Student: The target is a type II toxin-antitoxin system HicA family toxin from Microbacterium aurum: MSPLPAQTTRKELIARLRAMGFDGPFAGTGKHPEFMQRGAQTVRLPNKHSQKSDIGRTLLANILRNAGITTIEWEQAG

The starting antibody Fv is: VH: EVQLVESGAEVVKPGASVKMSCKASGYIFTNYLMHWIKQTPGQGLEWIGAIVPLVGGTSYTQKFKVKATLTSDKSSSTAYMQLSSLTSEDSAVYFCARKEAANFYGFTYWGQGTSVTVSS VL: DIVMTQSPASLTVSLGQRATISCRASKSFYLGGKYAHHWYQQRPGQPPKLLIYLASNLQSGVPARFNGSGSGTDFTLNIHPVEEEDAATYYCQHHDSMPATFGSGTKLEIK

Predicted starting complex, target first:
Amino acid sequence: MSPLPAQTTRKELIARLRAMGFDGPFAGTGKHPEFMQRGAQTVRLPNKHSQKSDIGRTLLANILRNAGITTIEWEQAG
Amino acid sequence: EVQLVESGAEVVKPGASVKMSCKASGYIFTNYLMHWIKQTPGQGLEWIGAIVPLVGGTSYTQKFKVKATLTSDKSSSTAYMQLSSLTSEDSAVYFCARKEAANFYGFTYWGQGTSVTVSS
Amino acid sequence: DIVMTQSPASLTVSLGQRATISCRASKSFYLGGKYAHHWYQQRPGQPPKLLIYLASNLQSGVPARFNGSGSGTDFTLNIHPVEEEDAATYYCQHHDSMPATFGSGTKLEIK
């Protein structure tokens, strides 16, 4: 499999998820972060603090794994 | 077959609240968003917002963030919308609707509409 | 936010002729080789009914006399030949992730 990018943005993450058919962002409850949704798959988004939504490779991999999204699916949405 | 059955017409006074329902059947309720759409003669169709029944998250058009509250009950496969502080501008037909699939598809399934009339 | 311009607001067409309805979005939403642009028919007292999805695909059960076309920001619904049952209001819808934006509607009358 091709490696994930070294870095991406919150904006790009949302755009890729929309390309995969996710809806959102939706407001979480209480202090929970915003999320994207596709069927039973939930992707919790990193906080949108500061001017950076910097997402390193490790964080991106964790986000995708926790949501059940493969790296193949991620690359095909790009 | 997918069906969305909405609650009956409401005639209410200004300043009151109303809560309407949309009972879903024929599909796995928690696998799809439920959308709500307002229809008036002068404004046409306006998207109000959507709820994610699986987790309870919501999203609204800015115009409706204070006016509308979306909830759902997974055990009864029912989505709800409450409208607060009603005025004559809230008189409309309100539809629940579901898309066929992902966010870029159209609304394939619609409820029959709930008519709300706000009158003195 | 997206601004949808739908024209005309009303249209009267003779039975058997062509009805043409236009919709322009202030920006496009292109995904998977398709434009997220849809058309709905609404008869009086009924909910909207999906006719065309993703610009040009006919929804199941919709007659072939309905045709959607267009690209970028400009989309067209054609009905040919027009039949009496086509008297209704037609709405375009452009998907901008959230919220969804609808056109103002076109009332079609048959003379």

Tutor: Every structure and binding outcome here is predicted, not measured.

Student: Numbering each chain sequentially, what happens with heavy-chain Gly57 to Asn and Asn103 to Leu, plus light-chain Ser97 to Pro?

Tutor: Predicted binding is much weaker. Originally, heavy-chain Asn103 hydrogen-bonds to target Phe22's backbone, and light-chain Ser97 to target Arg18. The mutant cannot be placed reliably, but neither Leu nor Pro has a side chain that could make those bonds.

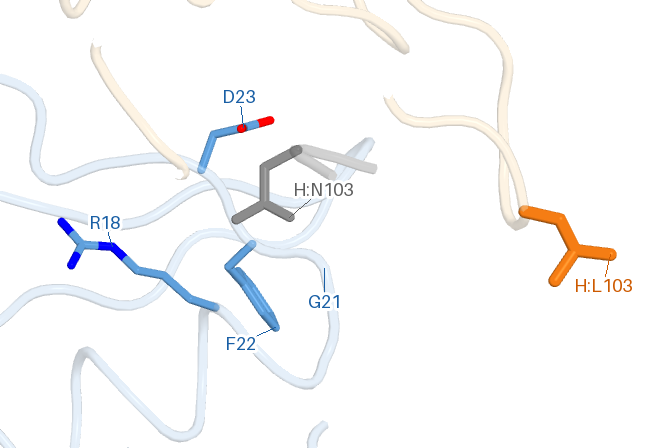
Heavy-chain Asn103 to Leu is overlaid on the earlier pose, old side chain gray and new orange, with target Gly21, Phe22 and Asp23 blue. Here and below, any dashes link polar atoms that lie close in one sampled model; only those that persist from model to model count as bonds in the text.

Student: And heavy-chain Asn31 to Gly, Leu33 to Phe and Gly57 to His?

Tutor: Predicted affinity decreases sharply, and the new contacts are uncertain. Leu33 sits against target Asp23 and Phe26, while Gly57 grazes that same Phe26. Two added rings may crowd this patch.

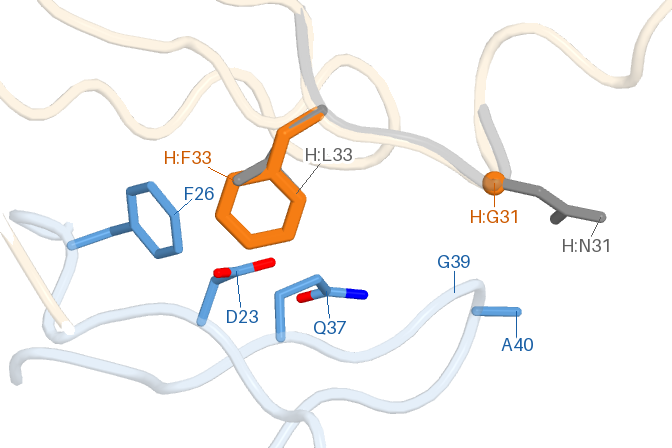
Heavy-chain Leu33 to Phe and Asn31 to Gly are overlaid on the earlier pose near target Phe26 and Ala40.

Student: What about heavy-chain Thr30 to Ile, Leu54 to Gly and Gly57 to Asp?

Tutor: The predicted effect is negative, with no dependable pose. Leu54 rests on target Ala40, and glycine has no side chain to replace that hydrophobic contact, which may contribute.

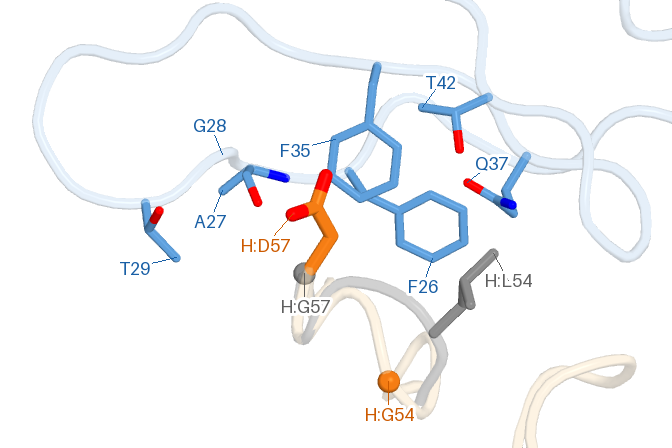
Heavy-chain Gly57 to Asp and Leu54 to Gly are overlaid on the earlier pose near target Phe26 and Phe35.

Student: Heavy-chain Gly57 to Asp and Asn103 to Pro, with light-chain Leu31 to Phe?

Tutor: These are predicted to impair binding greatly, leaving the placement unclear. Proline removes Asn103's hydrogen-bonding amide, and phenylalanine may be too bulky where light-chain Leu31 meets target helix residues Arg18 and Ala19.

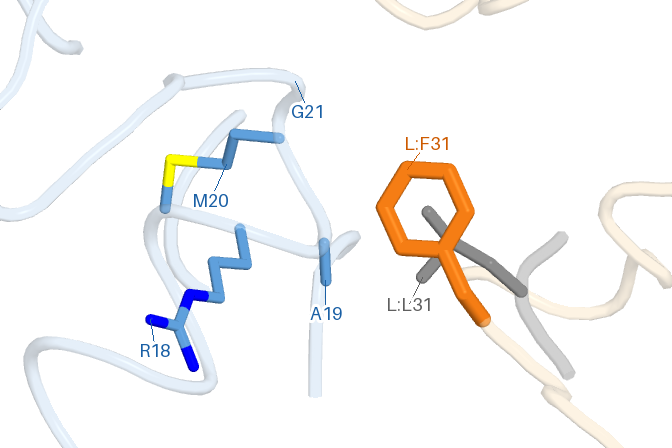
Light-chain Leu31 to Phe appears beside target Arg18 and Ala19.

Student: How about heavy-chain Val52 to Ile, Leu54 to Asn and Phe104 to Leu?

Tutor: Predicted binding is far weaker, and no convincing complex emerges. Val52 nestles against target Phe26, Phe35 and Gln37, perhaps too snugly for isoleucine. The other mutations put a polar group by target Ala40 and remove a ring from target Gly21.

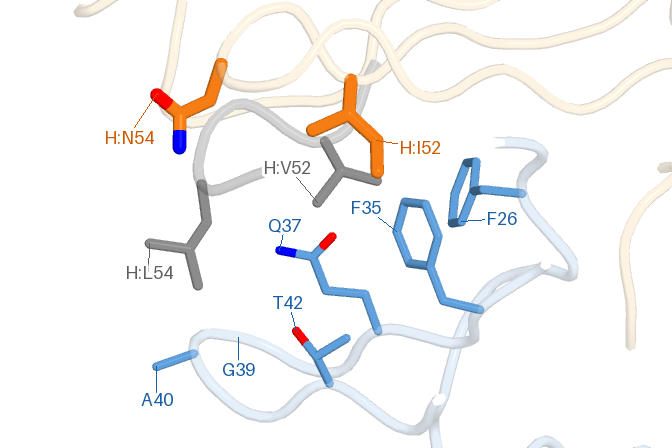
Heavy-chain Val52 to Ile and Leu54 to Asn appear with target Phe26, Phe35 and Ala40.

Student: Heavy-chain Thr30 to Ser, Gly57 to Ile and Phe104 to Tyr?

Tutor: The predicted effect is strongly negative. Gly57 lies close to target Phe26, Ala27 and Phe35, so a branched side chain may not fit. Tyrosine also adds a hydroxyl to the ring contacting target Gly21. Without a trustworthy pose, the cause stays open.

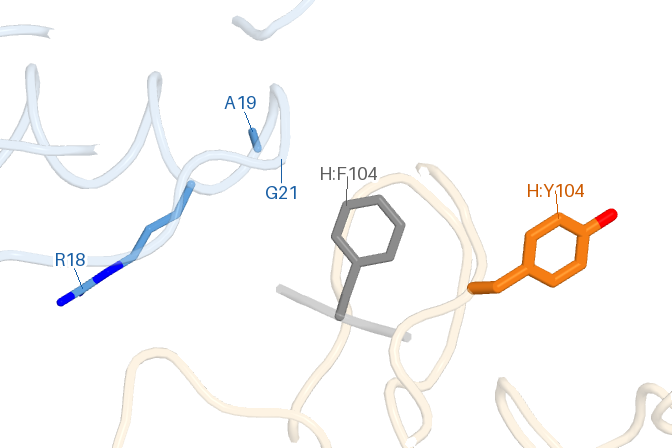
Heavy-chain Phe104 to Tyr is overlaid on the earlier pose near target Ala19 and Gly21.

Student: What of heavy-chain Leu33 to Tyr, Thr58 to Val and Ser59 to Met?

Tutor: Predicted affinity decreases greatly, and the arrangement is unresolved. Leu33 and Ser59 both touch target Phe26, which larger replacements might crowd. Thr58 hydrogen-bonds to target Ala27 backbone to backbone, something valine could in principle preserve.

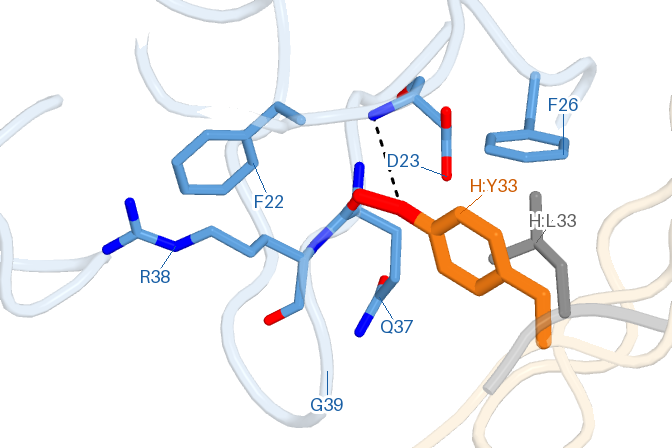
Heavy-chain Leu33 to Tyr appears with target Asp23, Phe26 and Gln37.

Student: And heavy-chain Thr30 to Val, Leu33 to Arg and Ser59 to Trp?

Tutor: Predicted binding is much weaker. The new contacts are unknown, but the same two neighbours of target Phe26 grow, again suggesting limited room.

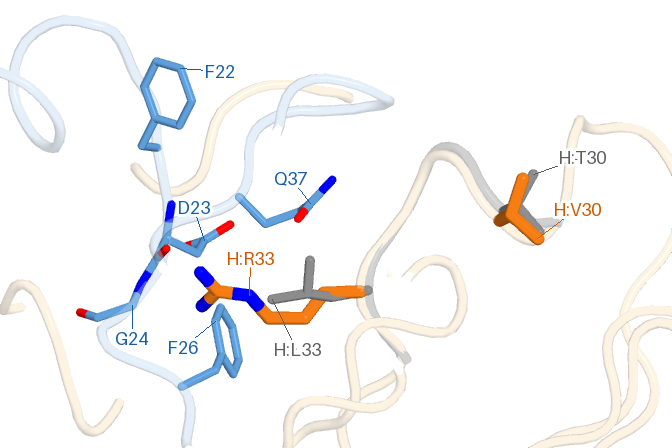
Heavy-chain Leu33 to Arg and Thr30 to Val are overlaid on the earlier pose near target Asp23 and Phe26.

Student: Heavy-chain Val55 to Leu, with light-chain Leu31 to Ile and Ala36 to Leu?

Tutor: Predicted binding is stronger, making this the best design so far. The longer heavy-chain Leu55 keeps target Phe35 and reaches Thr42. On the target helix, light-chain Ile31 trades Arg18 for Ala15 while keeping Ala19, and light-chain Leu36 meets Arg18, where alanine made no lasting contact.

Elsewhere, heavy-chain Lys99 gains a salt bridge to target Asp23, and heavy-chain Asn31 a backbone hydrogen bond to target Ala40, although heavy-chain Thr58 loses its own. Broader packing may help, but no single mutation can take the credit. All three carry forward.

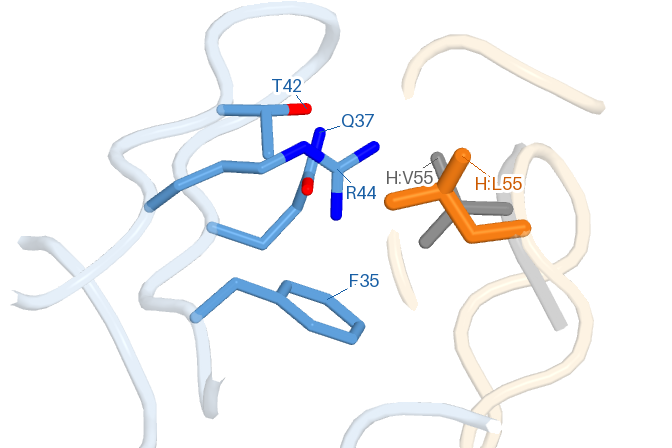
Heavy-chain Val55 to Leu appears beside target Phe35 and Thr42.

Student: What about heavy-chain Ala50 to Met and Leu54 to Asp, with light-chain Lys34 to Gln?

Tutor: They are predicted to impair binding severely, with no reliable placement. Little heavy-chain Ala50 already touches target Phe26, so methionine may collide with it. The other two original residues only skim the target.

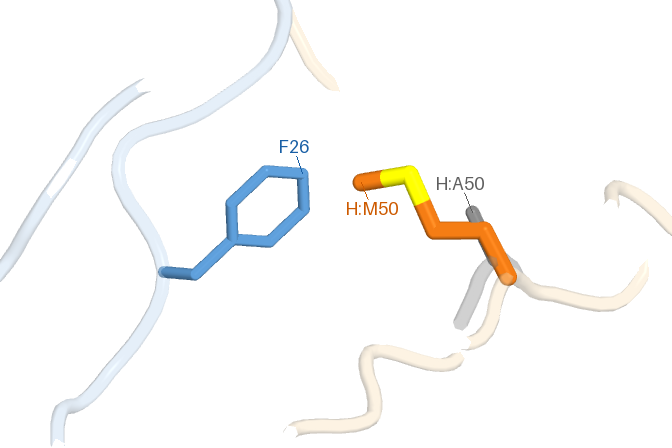
Heavy-chain Ala50 to Met appears beside target Phe26.

Student: Heavy-chain Leu33 to Ile, Leu55 to Arg and Tyr105 to Arg?

Tutor: Predicted affinity increases, so all three join the best design so far. Ile33 keeps target Asp23, Phe26 and Gln37. Arg55 still lies against target Phe35 and Thr42, plausibly through its hydrocarbon stem, though near the likewise positive target Arg44. Arg105 loses tyrosine's contacts with target Ala19, Met20 and Gly21, including a hydrogen bond.

Those changes don't explain the gain. It may come from backbone hydrogen bonds: heavy-chain Thr58 regains target Ala27 and heavy-chain Asn103 gains target Gly21, although heavy-chain Asn31 loses target Ala40.

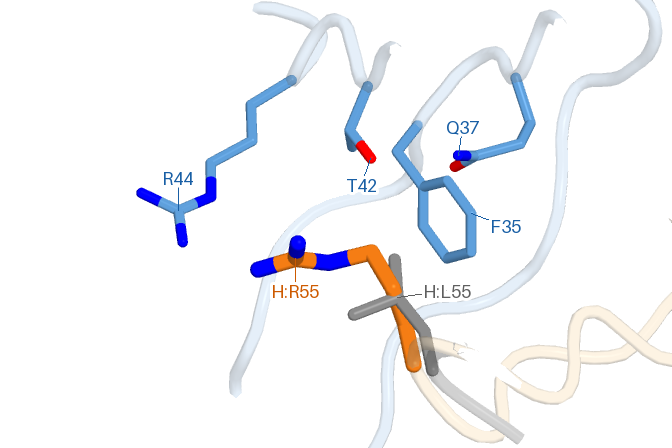
Heavy-chain Leu55 to Arg appears with target Phe35, Thr42 and Arg44.

Student: And heavy-chain Ile33 to Val, Ser59 to Thr and Ala101 to Pro?

Tutor: The predicted effect is strongly negative. Val33 and Thr59 keep their predecessors' partners, but heavy-chain Asn103 loses its backbone bond to target Gly21 and its packing against Asp23. Proline may reshape that loop, outweighing contacts gained elsewhere.

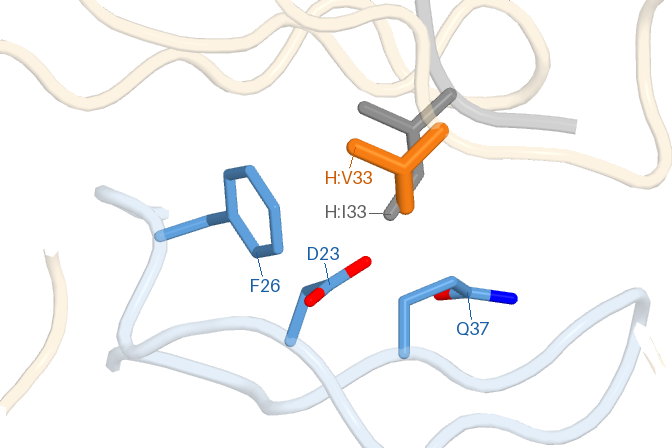
Heavy-chain Ile33 to Val appears with target Asp23, Phe26 and Gln37.

Student: Heavy-chain Val52 to Pro, Ala101 to Gln and Asn103 to Gln?

Tutor: Predicted binding is weaker. Pro52 loses target Gln37, and Gln103 keeps neither of asparagine's hydrogen bonds to target Gly21 and Asp23. The amide's reach may matter as much as its chemistry.

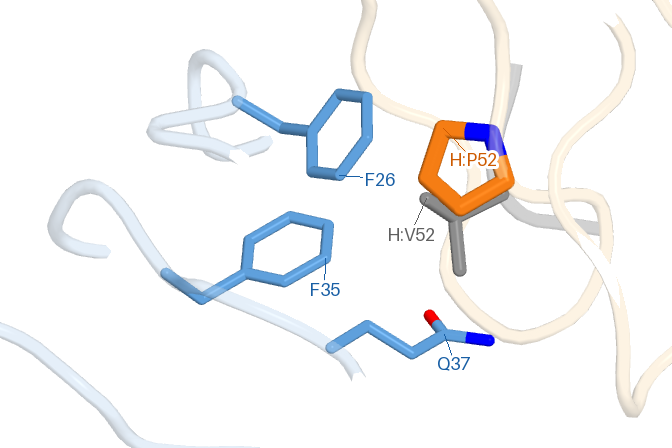
Heavy-chain Val52 to Pro appears with target Phe26, Phe35 and Gln37.

Student: How about heavy-chain Tyr32 to Leu and Ile33 to Val, with light-chain Met98 to Ala?

Tutor: Predicted affinity decreases. Heavy-chain Val33 retains its partners, but light-chain Ala98 exchanges methionine's packing against target Asp23 and Phe26 for a backbone hydrogen bond to target Arg18. Heavy-chain Asn103 again loses its backbone bond; either loss could matter.

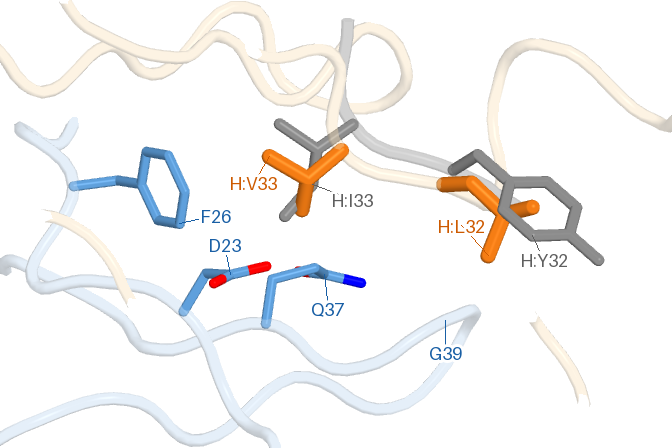
Heavy-chain Ile33 to Val and Tyr32 to Leu appear with target Phe26 and Gly39.

Student: Heavy-chain Leu54 to Phe, Gly57 to Ser and Ala101 to Ile?

Tutor: These are predicted to impair binding greatly, and the pose is uncertain. All three add bulk, perhaps too much where Leu54 meets target Ala40 or Gly57 brushes target Phe26.

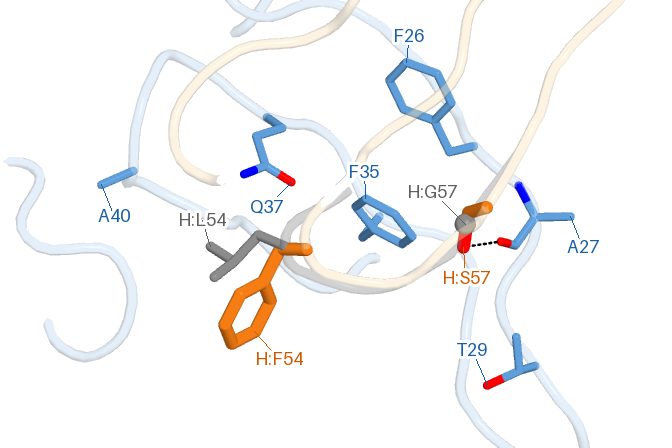
Heavy-chain Gly57 to Ser and Leu54 to Phe appear with target Phe26, Phe35 and Ala40.

Student: And heavy-chain Asn31 to His, Thr58 to Trp and Ser59 to Ile?

Tutor: Predicted binding is far weaker. Yet His31 and Trp58 add packing against target Ala40 and Ala27, and Ile59 keeps target Phe26. Light-chain Ile31 loses a contact the best design so far makes with target Arg18, which hardly explains so large a drop.

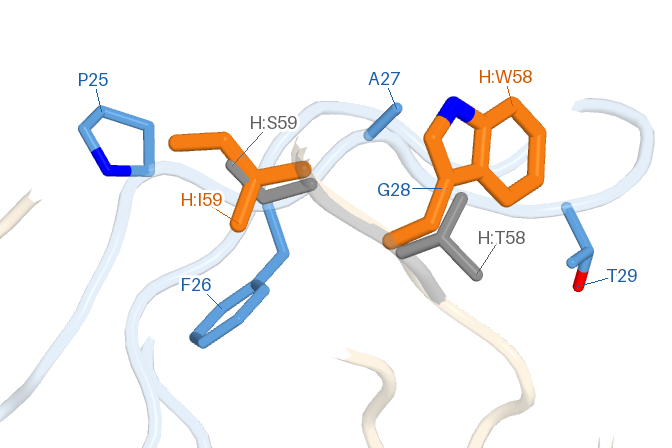
Heavy-chain Thr58 to Trp and Ser59 to Ile appear with target Phe26 and Ala27.

Student: Which design is best overall?

Tutor: The one with heavy-chain Leu33 to Ile, Val55 to Arg and Tyr105 to Arg, plus light-chain Leu31 to Ile and Ala36 to Leu. Its predicted binding is much stronger than the starting design's, with moderate confidence in the interface: VH: EVQLVESGAEVVKPGASVKMSCKASGYIFTNYIMHWIKQTPGQGLEWIGAIVPLRGGTSYTQKFKVKATLTSDKSSSTAYMQLSSLTSEDSAVYFCARKEAANFRGFTYWGQGTSVTVSS VL: DIVMTQSPASLTVSLGQRATISCRASKSFYIGGKYLHHWYQQRPGQPPKLLIYLASNLQSGVPARFNGSGSGTDFTLNIHPVEEEDAATYYCQHHDSMPATFGSGTKLEIK

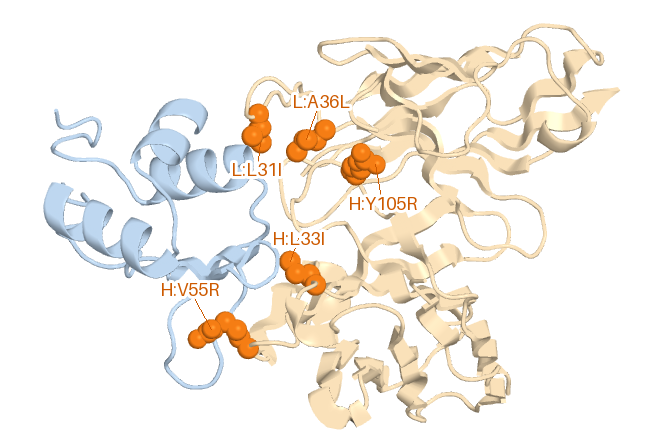
The whole complex shows the target pale blue, the binder pale orange and the mutated side chains as orange spheres.

Student: So what does this target want from a binder?

Tutor: The predictions favor modestly sized side chains around target Phe26 and Phe35: aliphatic heavy-chain Ile33 and Val52, small heavy-chain Ala50, Gly57 and Ser59, and flexible light-chain Met98. Heavy-chain Leu54 covers target Ala40, and a long side chain at heavy-chain 55 reaches target Thr42. Target Asp23 takes charged and polar partners, heavy-chain Lys99 and Asn103, while the backbones of heavy-chain Thr58 and Asn103 bond to the target's loop. Hydrophobic heavy-chain Phe104 and light-chain Ile31 cover its helix.

The predictions disfavor replacing heavy-chain Val52, Leu54, Gly57, Ser59 or Asn103, or putting aromatics, arginine or valine at heavy-chain 33. Since mutations always come in groups here, each preference remains an inference.